# Mutations in an antibody Fv against a Cyanophyceae bacteriocin

The target is a bacteriocin from Cyanophyceae.

Target sequence: MDKQKLLSSARSFGAEARANQRSSFMTKDDREDLIHTAGVAKWGDLPEELRDGLQAAWNEGFEAESKTYFS

Starting Fv, numbered sequentially along each chain: VH: EVQLVESGPALVKPTQTLTLTCSFSGFSLSTAGVSVSWIRQPPGKALEWLALIRYSEDYQYITYSSSLKTRLTISKDTSKSQVVLTMTNMDPVDTATYYCARLSLFPDSSYYGFDLWGRGTLVTVSS VL: QPVLTQPPSASGTPGQRVTISCSGSSSDIGIVRASWYQQVPGTAPKLLIYGSNKRPSGVPDRFSGSKSATSASLAISGLQSEDEADYYCAAPDLSRPLAWVFGGGTKLTVL

The predicted pose of the binder on its target:
Amino acid sequence: MDKQKLLSSARSFGAEARANQRSSFMTKDDREDLIHTAGVAKWGDLPEELRDGLQAAWNEGFEAESKTYFS
Amino acid sequence: EVQLVESGPALVKPTQTLTLTCSFSGFSLSTAGVSVSWIRQPPGKALEWLALIRYSEDYQYITYSSSLKTRLTISKDTSKSQVVLTMTNMDPVDTATYYCARLSLFPDSSYYGFDLWGRGTLVTVSS
Amino acid sequence: QPVLTQPPSASGTPGQRVTISCSGSSSDIGIVRASWYQQVPGTAPKLLIYGSNKRPSGVPDRFSGSKSATSASLAISGLQSEDEADYYCAAPDLSRPLAWVFGGGTKLTVL
């Protein structure tokens, strides 16, 4: 399990959501791709700290992209 | 019909600036999940992604190939359904077929694909 | 700079199954979201697969895609002579939204 790649992927997915004017929710496809990248069967198989970190990274990507559009 | 058409000079001299226009019809660049890219292909070689523009109601988003970003400018022509690419300081190695392509978000998903391509325009850079 | 690596060529005989691999050089490649394109010589590319394993309307089901954490694969079952073409994978560059990288392409020969 490559935590660096998972966090980077989550951040990119959040930024793409903002670039596409999607709502600020991590999608089911984002979660599916993150669990696939992690090599686990379901979201609940990830450690809680990692799930929280992935959600935070996703939010960071979304928020950083929002500042780019309005600055 | 839904299409994109590239236009621009067939021949450019080294150091000159290339300006290419992508004219599209049958869809709107302001449609959610739709953006336009430029992609080039030197004769007999691989596809190379150059730039993308995404336009929405109150903003636009632009990104470039990291290796070429200092030479590229992409913009939307606000008066027409057109996207314009400018590439400065052309060199013979930039000889390629230049495509514009639509990048679309597929319905009910987070996945994109270049689902519509122009036929391409060959640009030759010759001294 | 992220790189997508494909074998430069592949071959098969009519009726066979052929696979073409695509692997990313770094963690900045969104390989689980790869897309695949067919380019018949002299024509523009055509989308075959998006989201690594999904087929747009109009693409025959003998074209399929799969993914792992580090690679994507295109499979063509029931190989036909008209499948002779160049095949490209592409994937998002995760360092920037909506940026993409194309693989070097694979020339498929039908023997």
């Amino acid at each position: 399990m490559d935590k660096q790649k998972l966090l980077s992927s989550a951040r990119s997915f959040g930024a793409e959501a903002r670039a596409n004017q999607r709502s600020s929710f991590m999608t089911k496809d984002d979660r599916e791709d993150l669990i696939h990248t992690a090599g686990v069967a379901k979201w609940g198989d990830l450690p809680e700290e990692l799930r929280d970190g992935l959600q935070a990274a996703w939010n960071e990507g979304f928020e950083a992209e929002s500042k780019t559009y309005f600055s | 019909e839904v299409q994109l058409v590239e236009s621009g000079p067939a021949l450019v001299k080294p150091t000159q600036t290339l300006t290419l226009t992508c004219s599209f019809s049958g869809f709107s660049l302001s449609t959610a999940g739709v953006s336009v890219s430029w992609i080039r292909q030197p004769p007999g070689k691989a596809l190379e992604w150059l730039a993308l523009i995404r336009y929405s109601e109150d903003y636009q988003y632009i990104t470039y190939s990291s290796s070429l970003k200092t030479r590229l400018t992409i913009s939307k022509d606000t008066s027409k359904s057109q996207v314009v690419l400018t590439m400065t300081n052309m060199d013979p190695v930039d000889t390629a077929t230049y495509y514009c392509a639509r990048l679309s978000l597929f319905p009910d998903s987070s996945y994109y694909g270049f689902d519509l391509w122009g036929r391409g325009t060959l640009v030759t850079v010759s001294s | 700079q992220p790189v997508l690596t494909q074998p430069p060529s592949a071959s098969g005989t009519p009726g066979q199954r052929v696979t073409i691999s695509c692997s990313g050089s770094s963690s900045d490649i969104g390989i689980v979201r790869a897309s695949w394109y067919q380019q018949v010589p002299g024509t523009a590319p055509k989308l075959l697969i998006y989201g690594s394993n999904k087929r747009p309307s109009g693409v025959p089901d003998r074209f399929s895609g799969s993914k792992s954490a580090t690679s994507a694969s295109l499979a063509i079952s029931g190989l036909q002579s008209e499948d002779e073409a160049d095949y490209y994978c592409a994937a998002p560059d995760l360092s920037r939204p909506l940026a993409w990288v194309f693989g070097g392409g694979t020339k498929l020969t039908v023997l």

All structures and binding effects described here are computed predictions, not experimental findings.

## 1. Tyrosine at VH 110

The first variant has tyrosine in place of VH Ser110, a CDR-H3 residue that hydrogen-bonds to target Arg22 and Thr27 and, through its backbone, to Asp29. With tyrosine, the binder is predicted to bind less avidly. No reliable pose emerges; the ring may be too large for this polar site.

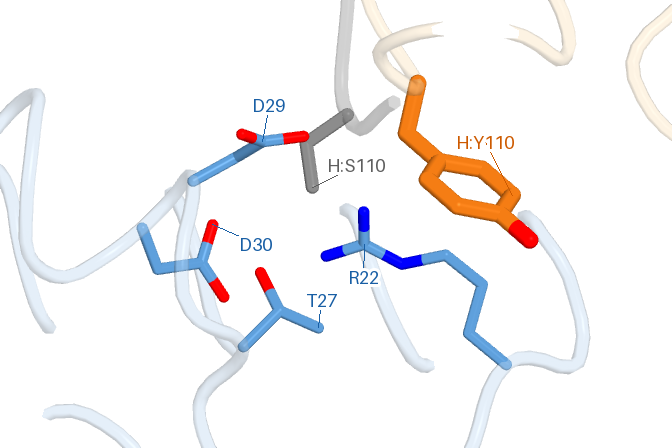
Tyrosine (orange) replaces VH Ser110 (gray) near target Arg22, Thr27, Asp29 and Asp30 (blue). The close-ups each come from a single predicted structure, whose polar contacts are dashed; the discussion ignores those that don't recur across predictions.

## 2. Glutamate at VH 56

Glutamate is tried in place of VH Ser56, which hydrogen-bonds from CDR-H2 to target Gln21. With this mutation, the modelled complex seems about as tightly bound. Glutamate rests against Gln21 without the hydrogen bond, suggesting that the bond is replaceable.

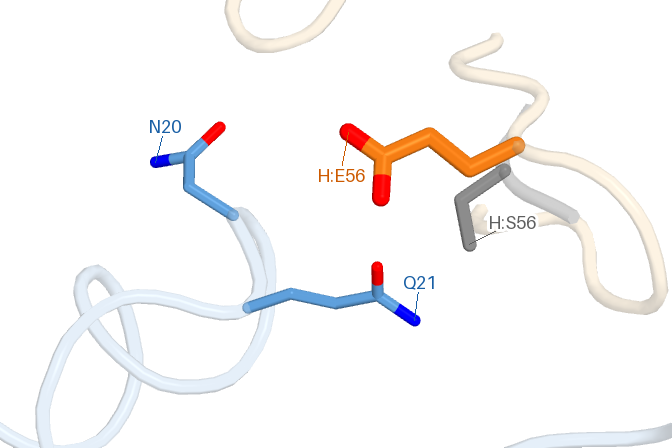
Glutamate replaces VH Ser56 near target Asn20 and Gln21.

## 3. Glycine at VH 110

Glycine in place of VH Ser110 removes the hydroxyl facing target Arg22 and Thr27. According to the prediction, this variant binds worse than the baseline. Its placement is uncertain, but the glycine and tyrosine results together suggest that the site prefers a small polar side chain.

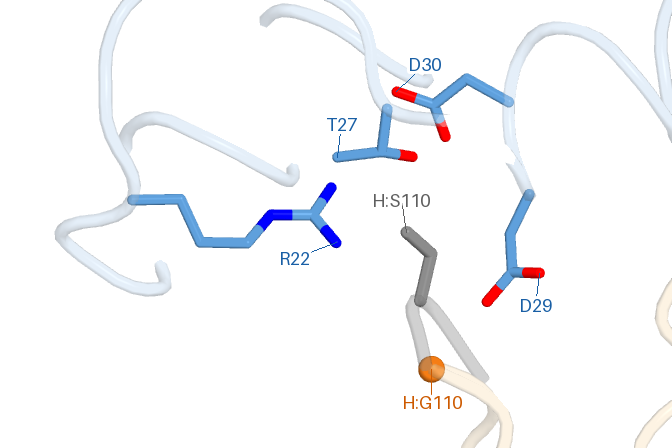
Glycine replaces VH Ser110 near target Arg22, Thr27, Asp29 and Asp30.

## 4. Arginine at VL 92

This variant carries arginine in place of VL Pro92, a CDR-L3 residue with no consistent target contact. Against the baseline, it roughly ties on predicted affinity. Arginine forms a salt bridge with target Glu16, perhaps offset by lost hydrogen bonds from VH Tyr59 to target Ala19 and from VL Leu94 to target Ser12.

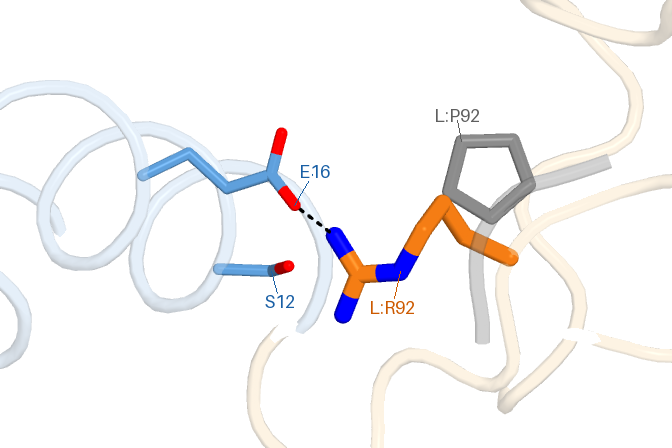
Arginine replaces VL Pro92 near target Ser12 and Glu16.

## 5. Phenylalanine at VL 98

Phenylalanine in place of VL Leu98 enlarges a CDR-L3 side chain lying against target Ala19. This binder is predicted to be a comparable hit to the baseline. The ring touches both Glu16 and Ala19 of the target, but gains and losses elsewhere appear to even out the result.

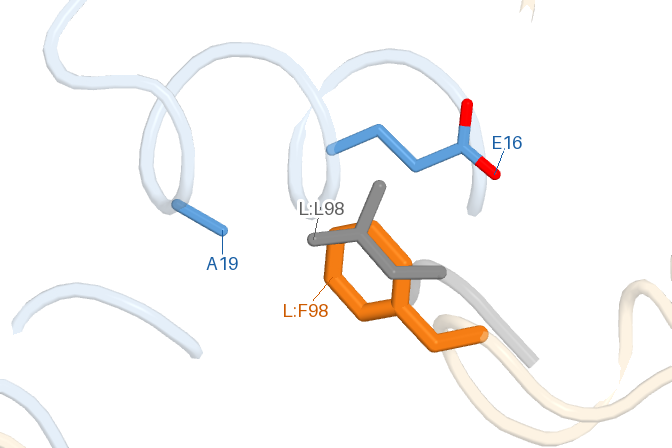
Phenylalanine replaces VL Leu98 near target Glu16 and Ala19.

## 6. Serine at VH 105

Serine is tried in place of VH Leu105, a CDR-H3 residue that only grazes target Asn20 and Arg22. With serine, the binder is expected to bind much as before. A hydrogen bond to Asn20 forms, possibly repaying only the cost of displacing water. Leucine stays.

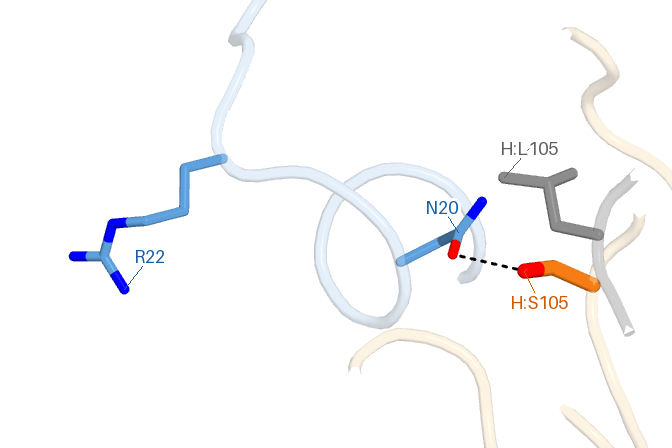
Serine replaces VH Leu105 near target Asn20 and Arg22.

## 7. Isoleucine at VL 32

Isoleucine in place of VL Val32 lengthens a CDR-L1 side chain that rests on target Asp33. With isoleucine, the modelled complex seems more tightly bound. The new residue keeps that contact and reaches target His36, probably filling space along the helix, although contacts elsewhere also change. This variant becomes the baseline.

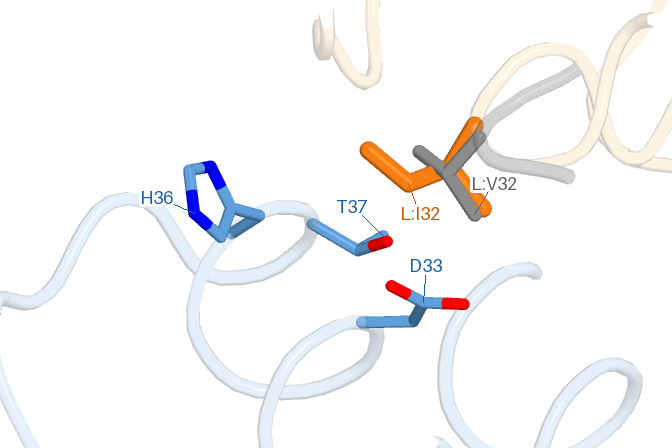
Isoleucine replaces VL Val32 near target Asp33, His36 and Thr37.

## 8. Isoleucine at VL 97

This variant has isoleucine in place of VL Pro97, which touches target Ala15 from CDR-L3. According to the prediction, it binds about as well as the baseline. Isoleucine retains Ala15 and adds contact with target Glu65, whose charged side chain may offer a hydrocarbon little.

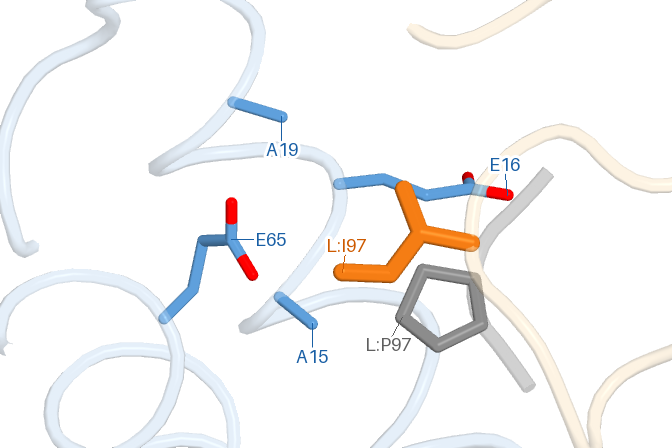
Isoleucine replaces VL Pro97 near target Ala15, Glu16, Ala19 and Glu65.

## 9. Isoleucine at VL 33

Isoleucine is tried in place of VL Arg33, a CDR-L1 residue that lies against target Phe13 and forms salt bridges with target Glu16, Asp30 and Asp33. Against the baseline, the variant loses heavily on predicted affinity. It has no dependable pose, plausibly because the acidic cluster loses a central positive partner.

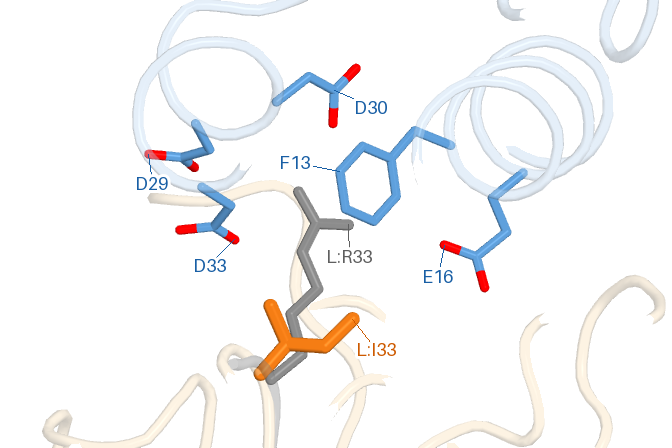
Isoleucine replaces VL Arg33, overlaid on the earlier pose near target Phe13, Glu16, Asp30 and Asp33.

## 10. Lysine at VL 31

Lysine in place of VL Ile31 puts a charge on a CDR-L1 position that brushes target Lys5. This binder is a weaker predicted hit than the baseline. The new lysine finds no lasting partner, the pose shifts, and VL Ser27 no longer rests on target Lys5. Repulsion between the lysines is a possible cause.

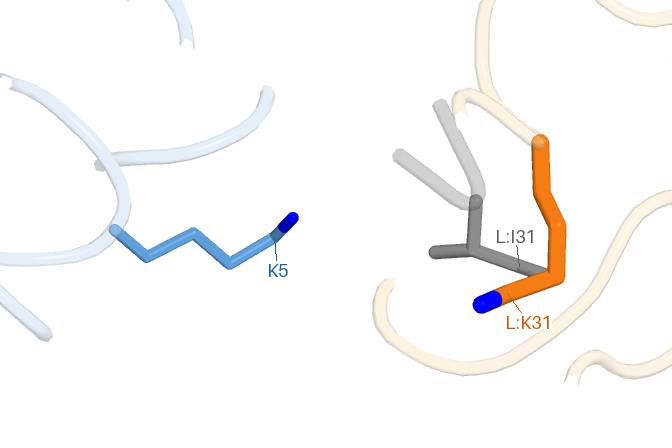
Lysine replaces VL Ile31 near target Lys5.

## 11. Arginine at VH 109

This variant carries arginine in place of VH Ser109, a CDR-H3 residue in marginal contact with target Asp29. With arginine, the binder is expected to bind less avidly. Its backbone bonds to target Arg22, but VH Ser110 loses its bond to target Thr27 and VH Asp108 approaches the like-charged target Asp29. A disturbed loop probably outweighs the gain.

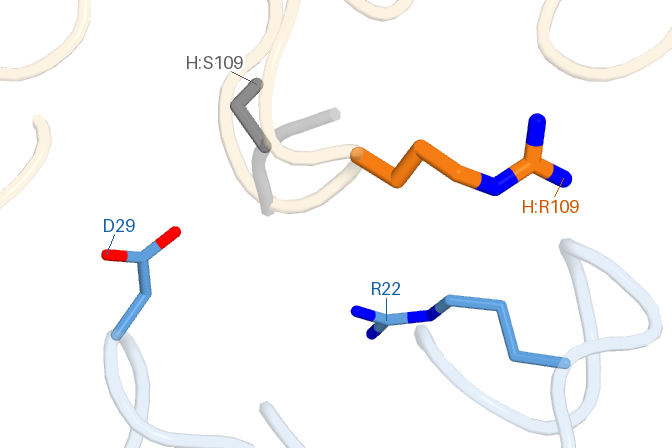
Arginine replaces VH Ser109 near target Arg22 and Asp29.

## 12. Lysine at VL 33

Lysine in place of VL Arg33 keeps the positive charge facing target Glu16, Asp30 and Asp33. With lysine, the modelled complex seems far more loosely bound. No trustworthy pose is found. Charge alone appears insufficient: arginine's broad guanidinium group can probably span carboxylates that lysine's amine cannot.

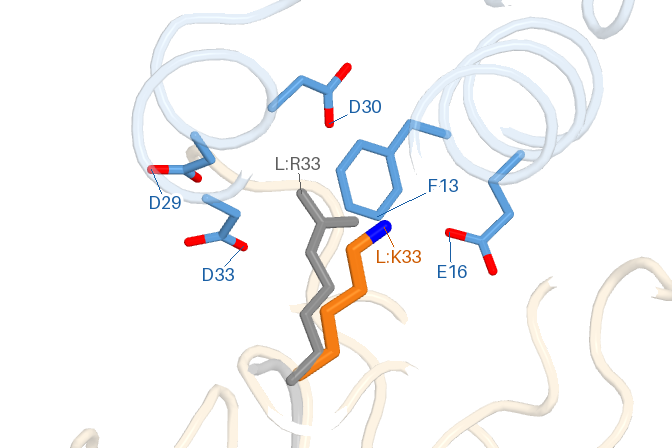
Lysine replaces VL Arg33, overlaid on the earlier pose near target Phe13, Glu16, Asp30 and Asp33.

## 13. Histidine at VH 61

Histidine is tried in place of VH Tyr61, a CDR-H2 residue that just reaches target Glu65. According to the prediction, this variant binds far better than the baseline. Histidine sits against Glu65 and hydrogen-bonds to it, while VH Asp58 gains a backbone bond with target Phe70. The smaller ring likely positions its donor better for the carboxylate. The mutation is carried forward.

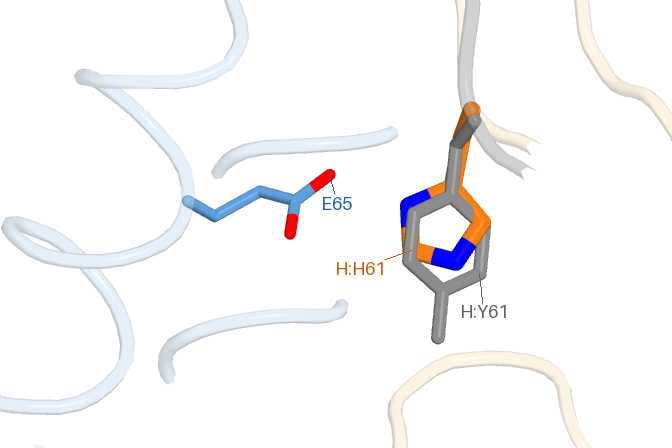
Histidine replaces VH Tyr61 near target Glu65.

## 14. Leucine at VL 30

Leucine in place of VL Gly30 adds a side chain at a CDR-L1 position without stable target contact. Against the baseline, the variant wins on predicted affinity. Leucine meets target Phe13, probably burying nonpolar surface. VH contacts also rearrange: VH Ser56 engages target Ala19, and the backbone bond to target Phe70 disappears. Leucine joins the baseline.

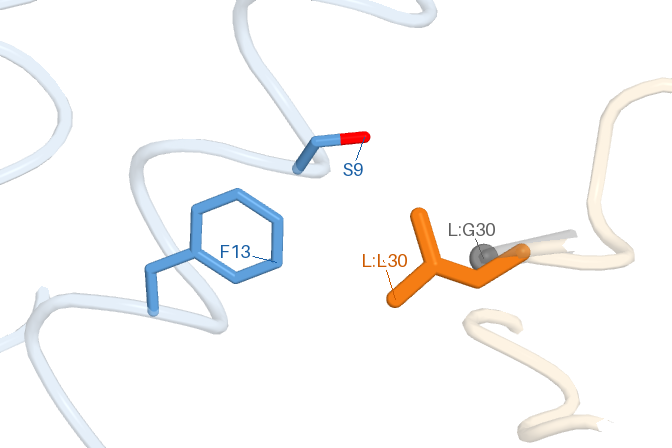
Leucine replaces VL Gly30 near target Ser9 and Phe13.

## 15. Phenylalanine at VL 27

This variant has phenylalanine in place of VL Ser27, whose backbone hydrogen-bonds from CDR-L1 to target Lys5. The binder is computed to be a comparable hit to the baseline. Phenylalanine only skims Lys5, suggesting that the original bond contributes little.

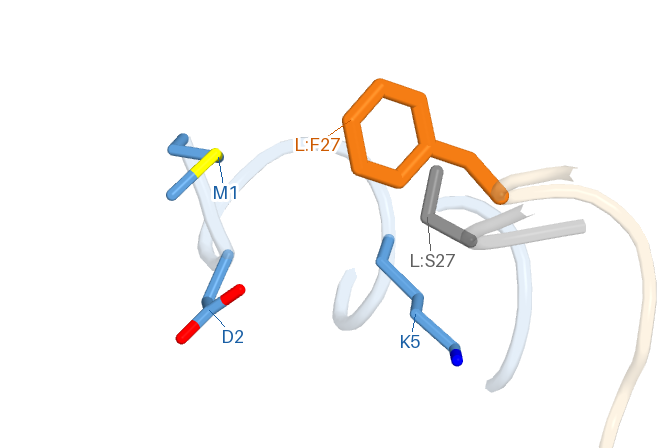
Phenylalanine replaces VL Ser27 near target Met1, Asp2 and Lys5.

## 16. Serine at VH 105 on the current baseline

Serine is again tried in place of VH Leu105, which now lies against target Asn20. With serine, the binder is predicted to bind far less avidly. Serine hardly reaches Asn20, and VH Ser56 loses contact with target Ala19 and Tyr69, though other CDR-H2 contacts form. The same mutation is neutral in variant 6, so leucine seems to matter once the surrounding interface brings it against the target.

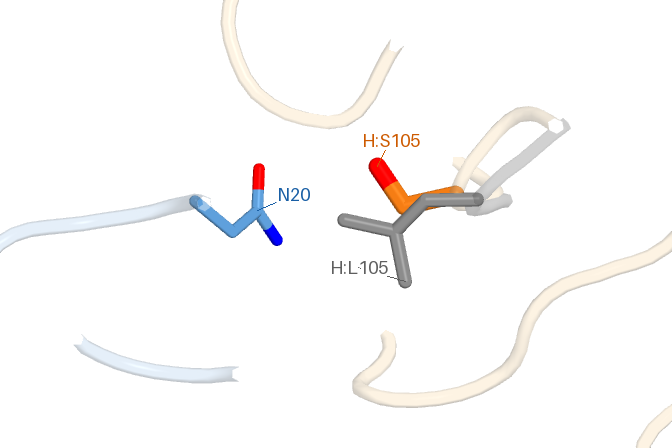
Serine replaces VH Leu105 near target Asn20.

## 17. Phenylalanine at VL 32

Phenylalanine is tried in place of VL Ile32, which contacts target Asp33 and His36. With phenylalanine, the modelled complex seems much more loosely bound. The ring leaves both partners for target Thr37. The site apparently accommodates the small step from valine to isoleucine, but not a bulky aromatic group.

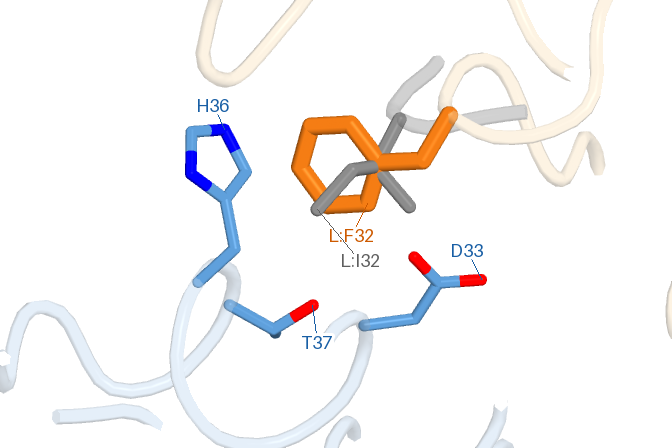
Phenylalanine replaces VL Ile32 near target Asp33, His36 and Thr37.

## 18. Phenylalanine at VH 112

Phenylalanine in place of VH Tyr112 removes the hydroxyl of a CDR-H3 residue hydrogen-bonded to target Glu16 and Asn20. According to the prediction, this variant binds worse than the baseline. The ring touches both residues but cannot form those bonds, which probably explains the decline.

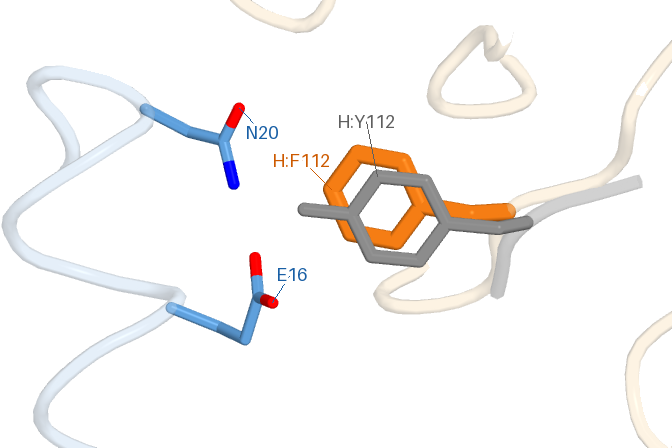
Phenylalanine replaces VH Tyr112 near target Glu16 and Asn20.

## Final design and target preferences

The best design combines VL Ile32, VH His61 and VL Leu30. It has a confidently modelled interface and is predicted to bind far better than the starting Fv.

Final sequence: VH: EVQLVESGPALVKPTQTLTLTCSFSGFSLSTAGVSVSWIRQPPGKALEWLALIRYSEDYQHITYSSSLKTRLTISKDTSKSQVVLTMTNMDPVDTATYYCARLSLFPDSSYYGFDLWGRGTLVTVSS VL: QPVLTQPPSASGTPGQRVTISCSGSSSDILIIRASWYQQVPGTAPKLLIYGSNKRPSGVPDRFSGSKSATSASLAISGLQSEDEADYYCAAPDLSRPLAWVFGGGTKLTVL

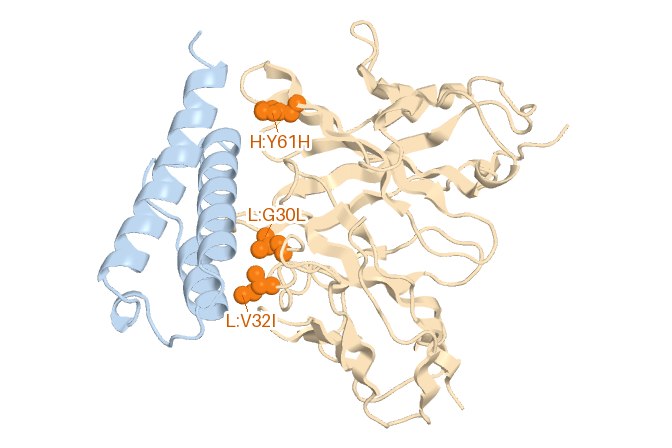
The final complex shows the target in pale blue, the binder in pale orange and the mutated side chains as orange spheres.

The predictions favor an interface built on well-placed polar groups. VL 33 needs arginine against target Asp30 and Asp33. VH 110 suits a small hydroxyl side chain near target Thr27, VH 112 a tyrosine bonding to target Glu16 and Asn20, and VH 61 a histidine facing target Glu65. Around these, aliphatic side chains are favored: VL Leu30 on target Phe13, VL Ile32 on target Asp33 and His36, and VH Leu105 on target Asn20.

The predictions argue against replacing VL Arg33, even with lysine, and against positive charges at VL 31 or VH 109, aromatic bulk at VL 32 or VH 110, and removal of the hydroxyls at VH 110 or VH 112. An extra contact does not by itself improve predicted binding, and a mutation tolerated on one baseline can be costly on another.